# Designing a nanobody against NblA

Our target is the phycobilisome degradation protein NblA from Oscillatoriales.

Target sequence: MEIQGDRLSTEQLVERILLSGEVSRIDREQLKLALLNDSITEKELVLIEQVLDRVRKGLLNIVDKNSI

Starting nanobody, numbered sequentially along the chain: QVQLVESGGGLVQAGGSLRLSCAASGNIFGLSIMGWYRQTPGSQRELVATILFAEVLPAGNTNYVDSVKGRFTISGDNAKNTVYLQMSSLKPEDTAVYYCNLKRYNKESNSMDIYWGQGTQVTVSS

Modelled complex:
Amino acid sequence: MEIQGDRLSTEQLVERILLSGEVSRIDREQLKLALLNDSITEKELVLIEQVLDRVRKGLLNIVDKNSI
Amino acid sequence: QVQLVESGGGLVQAGGSLRLSCAASGNIFGLSIMGWYRQTPGSQRELVATILFAEVLPAGNTNYVDSVKGRFTISGDNAKNTVYLQMSSLKPEDTAVYYCNLKRYNKESNSMDIYWGQGTQVTVSS
Repeated sequence: MEIQGDRLSTEQLVERILLSGEVSRIDREQLKLALLNDSITEKELVLIEQVLDRVRKGLLNIVDKNSI
Repeated sequence: QVQLVESGGGLVQAGGSLRLSCAASGNIFGLSIMGWYRQTPGSQRELVATILFAEVLPAGNTNYVDSVKGRFTISGDNAKNTVYLQMSSLKPEDTAVYYCNLKRYNKESNSMDIYWGQGTQVTVSS
């Protein structure tokens, strides 16, 4: 069932974002959920930081932006 | 190098309130997760609450252990690298040493650094 598939591993999520060069609103929600999970590991934190760092440097496109 | 400075612990009667503070000194750029853990003698350290500091993520950036939901509130001042734990409706079971925690990305080691405060005693008398 595809709803079950929306919980990608953090590694798979980060890999897809880095390969596409794009970070969607759904991606940002999934990253937040991973960060707030009680069981998040150091490896997962480092992977998510790699995505956020690239966003800060303008190296990834934010595609569901909430602009004013 | 980061140091965590805790304050606000003490003795309080059941039903009372306390506010803990934890300030991180030093540079904490990028992804940071701060929070509070607690430990009683004979038990493992338990997560109490966490707050996420991230610029590009949606709102809703806190998490709590079930036993404190509705009674404790974690909040943060990102500009001051400080988190607060407002504790209300305190119970004797909340008696513990409370530790501030920071997880932060270290680009030199490509890993997350974990820092702990020295702990502050919270004692709730019945």

Nothing here comes from a measurement: every structure and every effect on binding is a computed prediction.

## The binder's CDR loops

Let's begin with L57Q, in the binder's CDR2. The starting design has no reliable placement on the target, so we can't say what L57 touches. The replacement is predicted to weaken binding. The mutant can't be placed either, so contacts offer no explanation.

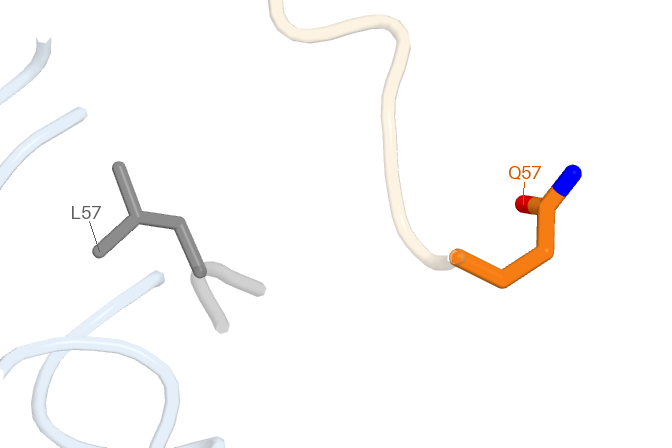
L57Q, with the old binder laid onto the new pose and no target residue near enough to draw; close-ups show old side chains in gray, new ones in orange and target residues in blue. These views use one predicted model apiece and draw its polar contacts as dashes; the discussion ignores those that don't recur across predictions.

Next, L31Y/Y105W/N110D puts larger aromatics in CDR1 and CDR3 and adds an acid, again at positions with unknown partners. Predicted binding is reduced. The pose remains uncertain, and we can't single out a cause.

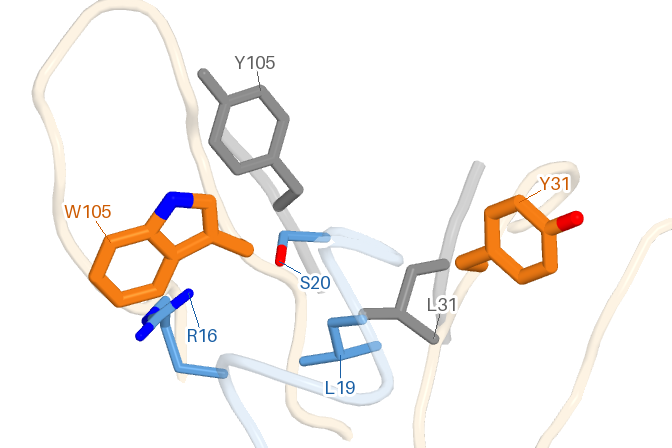
L31Y and Y105W with target R16, L19 and S20, the old binder laid onto the new pose.

K103F exchanges a charged CDR3 residue, also without assignable contacts, for an aromatic ring. This mutant is expected to be a weaker binder. There is no trustworthy pose to interpret, and the starting design remains the current lead.

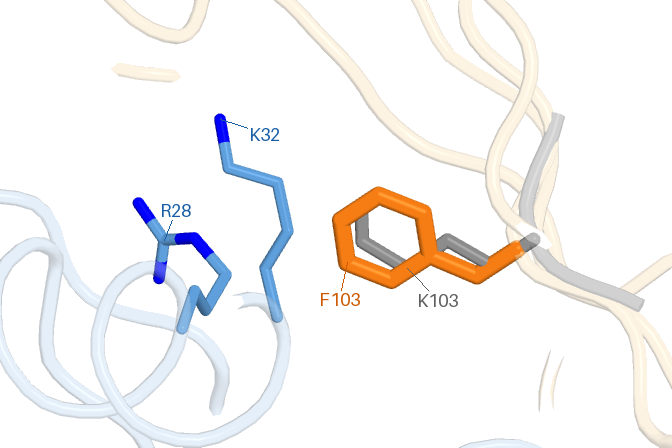
K103F with target R28 and K32, the old binder superimposed on the new pose.

Now take E55Q, which turns a CDR2 acid with no known partner into a neutral amide. The predicted gain is large, and this becomes the current lead. The nanobody now settles into a defined pose. Yet Q55 has no lasting contact with the target, so its contacts don't explain the gain.

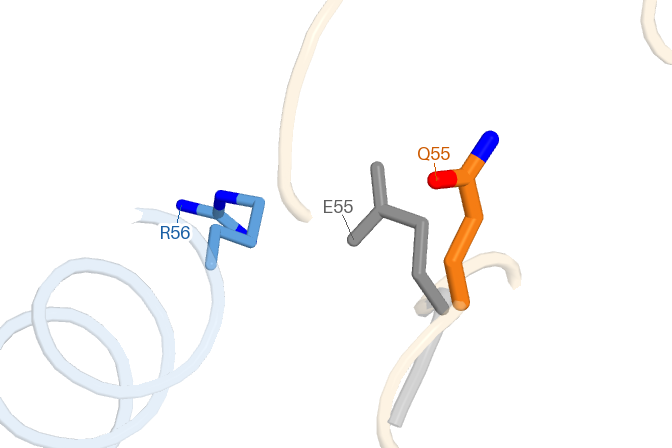
E55Q with target R56.

## Where CDR2 and CDR3 meet the target

Consider L52Y/L57V/Y105V. In the current lead, binder L52 rests against target K32 and L35, binder L57 against target R28, K32 and L52, and binder Y105 against target L45, V46 and E49. Predicted binding is sharply reduced. The defined pose disappears, perhaps because tyrosine crowds one site while the shorter valines leave gaps, though we can't separate those effects.

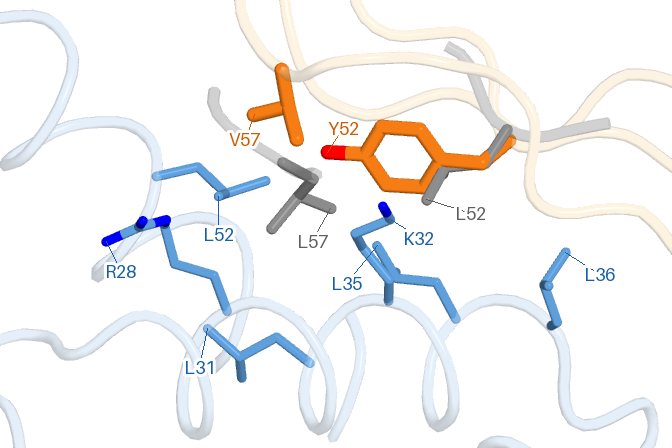
L57V and L52Y with target R28, L31, K32, L35, L36 and L52.

S109G/N110R/S111T changes a stretch of CDR3. Binder S109 has no regular partner, N110 grazes target V46, and S111 brushes target E42 and V46. We get a large predicted loss. Arginine might seem suited to the nearby acid, but the mutant has no dependable pose, and the faint original contacts don't tell us why.

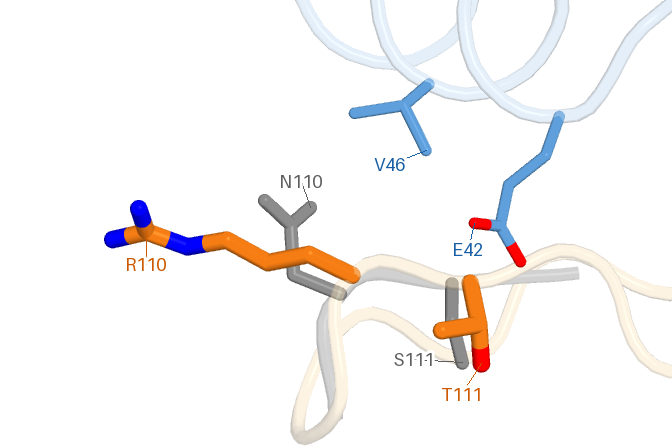
N110R and S111T with target E42 and V46, the mutant laid onto the earlier pose.

What about L52Y/Y105F/N110L? Binder L52 lies on target K32 and L35, Y105 on target L45, V46 and E49, and N110 just reaches target V46. The combination is predicted to weaken binding greatly, and the placement becomes uncertain. L52Y has now appeared in two large losses, which makes it a suspect, but neither mutant isolates it.

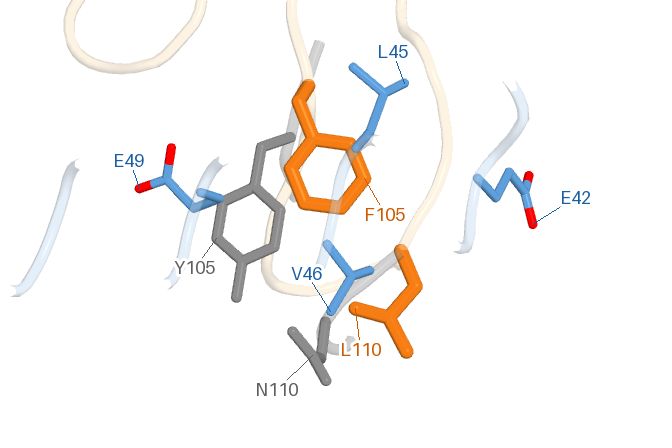
Y105F and N110L with target E42, L45, V46 and E49.

## Around target L35 and L36

T50V swaps a hydroxyl for a methyl group on a CDR2 residue that only skims target L36. Predicted binding is improved, so the current lead now carries T50V/E55Q. V50 packs against L36, while binder N63 gives up its contact there. Valine has nearly the shape of threonine, so the likely benefit is a nonpolar surface facing the leucine.

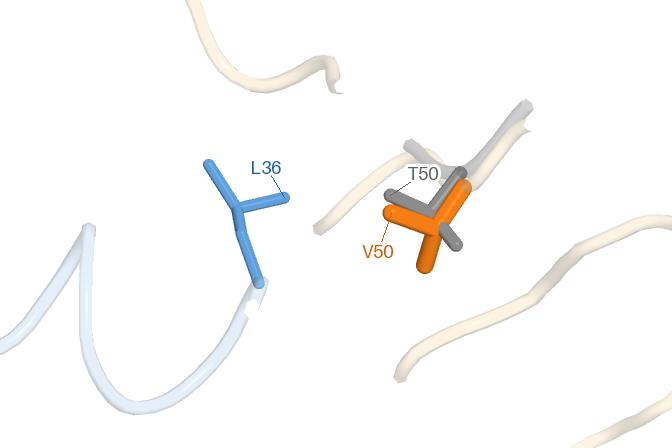
T50V with target L36.

In CDR1, I33Y replaces an isoleucine that sits against target L35. The mutant is expected to be a far weaker binder. It has no reliable pose, plausibly because a long, rigid ring can't fit where the compact isoleucine does.

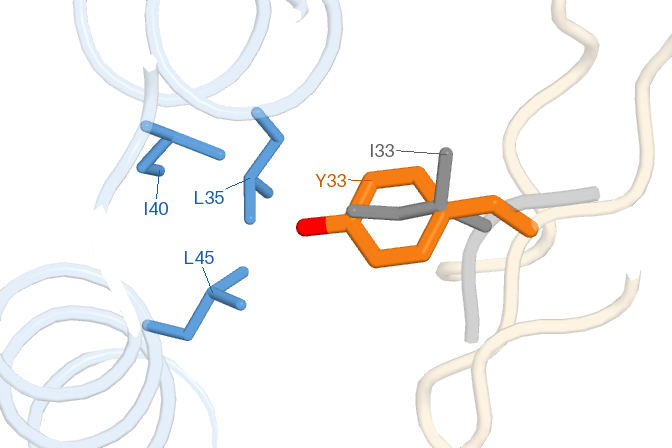
I33Y with target L35, I40 and L45.

Next door, M34V shortens a binder residue that makes no consistent target contact. Here the predicted loss is large, and the pose is no longer defined. This position usually points into a nanobody's core, so the effect may be indirect, but interface contacts don't account for it.

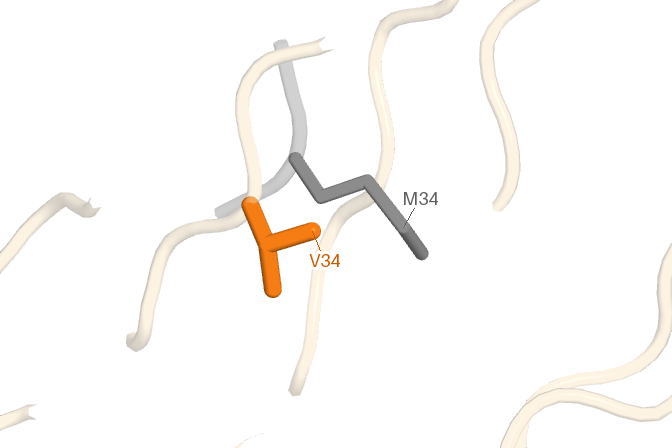
M34V, with no target residue near enough to draw.

## Along target E42 to L52

S111Q lengthens the CDR3 serine that lightly touches target E42 and V46. It is predicted to weaken binding substantially. Glutamine makes the same faint contacts, which leaves the result unexplained.

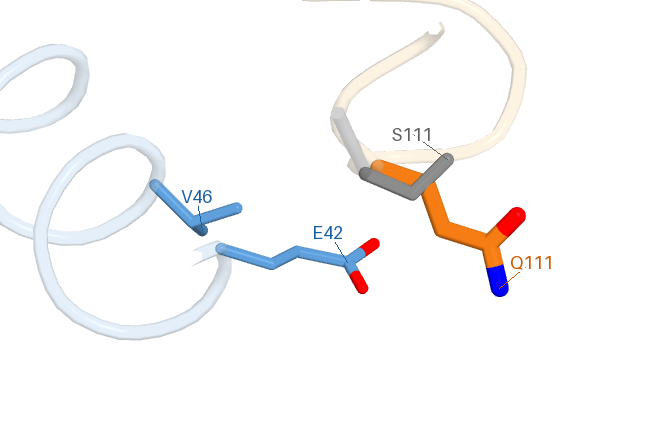
S111Q with target E42 and V46.

With L31F, we enlarge a CDR1 leucine nestled among target L35, L45, E49 and L52. The result is a predicted loss. Phenylalanine keeps all those partners, so the difference is probably one of shape, with a branched side chain fitting better than a flat ring.

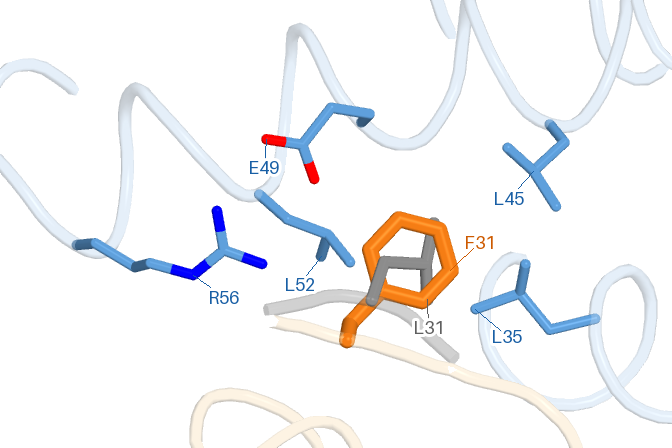
L31F with target L35, L45, E49, L52 and R56.

## CDR2 and the target helices

L57Y changes the binder leucine that spans target R28, K32 and L52. Predicted binding is greatly reduced. The tyrosine finds no stable contact and the pose shifts: binder L31 leaves target E49, binder L52 leaves target K32, and binder P58 leaves target R28. The ring is probably too bulky for the leucine's site.

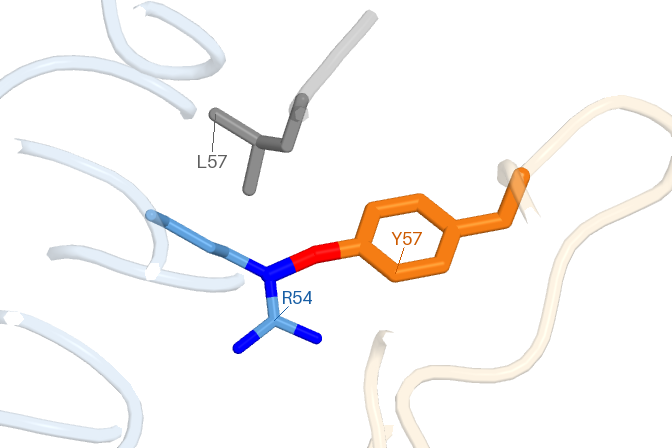
L57Y with target R54, the old binder laid onto the new pose.

Now look at M34V/Q55D/V56F. Binder M34 and Q55 have no steady partners, while V56 lies against target L52 and V55. This mutant is expected to be a stronger binder, and it becomes the current lead. F56 packs against target V55 and R56, D55 grazes target L52, and V34 makes no lasting contact. Elsewhere, binder L52 gains target L36 and binder P58 gains target K32, while binder L31 loses target L52.

An aromatic ring lying along an arginine is a plausible source of the gain, but no mutant isolates it. Notice, too, that M34V is a large predicted loss alone, and that position 55 is acidic again. A replacement's effect seems to depend on its company.

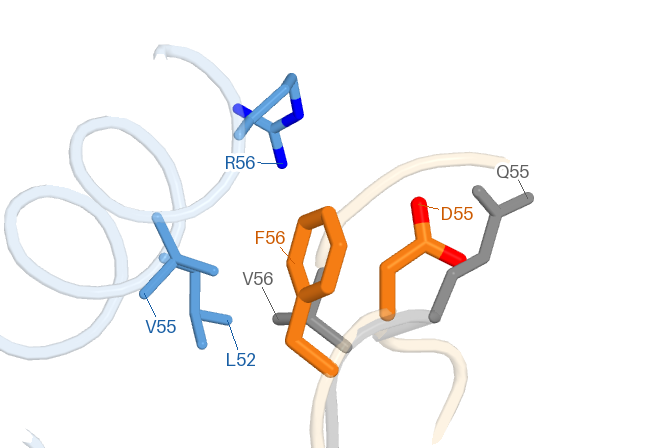
V56F and Q55D with target L52, V55 and R56.

In A54T/L57P/N110L, the binder's old A54 brushes target L52, its L57 rests on target R28, K32 and L52, and its N110 skims target V46. A large predicted loss follows, with no dependable pose. Proline could both remove the leucine's packing and distort the loop, although the other replacements may contribute.

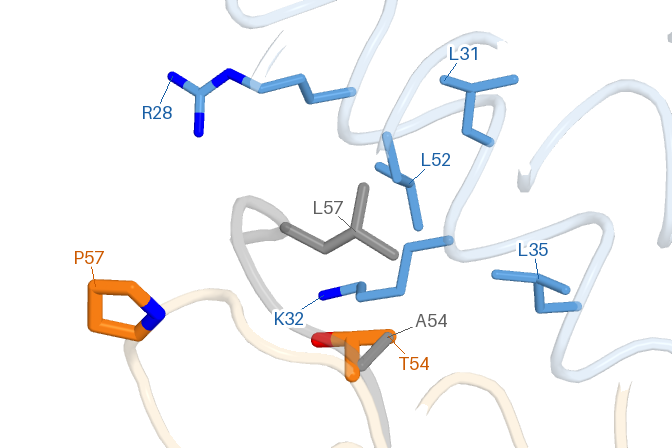
L57P and A54T with target R28, L31, K32, L35 and L52, the mutant laid onto the earlier pose.

V50S/P58V/N110F replaces the valine on target L36, the proline against target R28, E29 and K32, and the asparagine that grazes target V46. We expect a much weaker binder. Neither S50 nor V58 holds a contact, binder L31 loses target L45 and E49, and binder I33 loses target L35. In return, F110 packs against target V46, binder L31 regains target L52, and D55 forms a salt bridge with target R56. Those additions apparently can't make up for the lost packing.

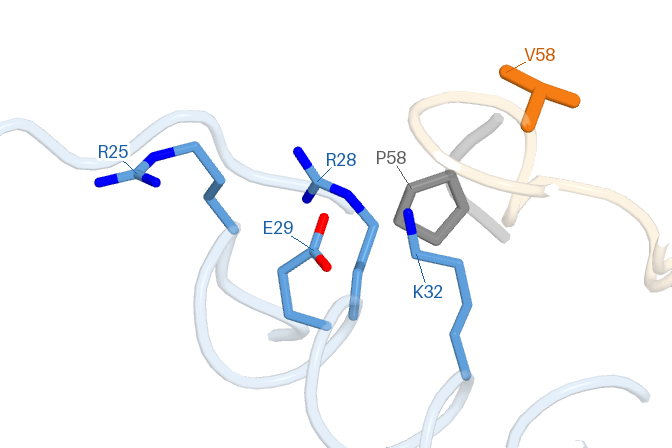
P58V with target R25, R28, E29 and K32.

## The whole interface

The best design overall carries M34V/T50V/E55D/V56F. It has a confidently modelled interface and is expected to be a far stronger binder than the starting nanobody.

Final sequence: QVQLVESGGGLVQAGGSLRLSCAASGNIFGLSIVGWYRQTPGSQRELVAVILFADFLPAGNTNYVDSVKGRFTISGDNAKNTVYLQMSSLKPEDTAVYYCNLKRYNKESNSMDIYWGQGTQVTVSS

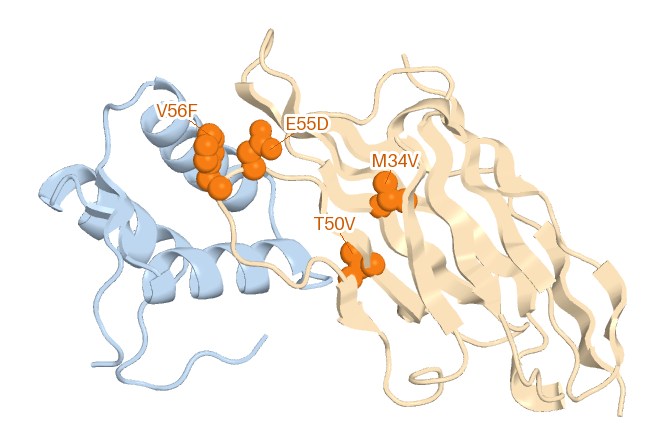
The final complex, with the target in pale blue, the binder in pale orange and side chains that differ from the start as orange spheres.

So what does NblA want? The predictions favor aliphatic side chains at binder L31, I33, V50 and L52, together covering target L35, L36 and L45. Further along CDR2, they favor L57 and P58 against target R28 and K32, and they accommodate a ring at F56, beside target V55 and R56. In CDR3, Y105 covers target L45 and E49, and M112 lies on target E42 and L45.

Modelled hydrogen bonds surround this packing, though no mutant tests them directly. Binder Y37 bonds to target D38, which binder L47 also touches. The backbones of binder A59 and G60 bond to target K32, and that of M112 to target E42.

The predictions argue against aromatic rings at binder positions 31, 33 and 57, and against glutamine at 111. On the less certain evidence of combined replacements, they also disfavor tyrosine at 52, serine at 50 and giving up P58 or Y105.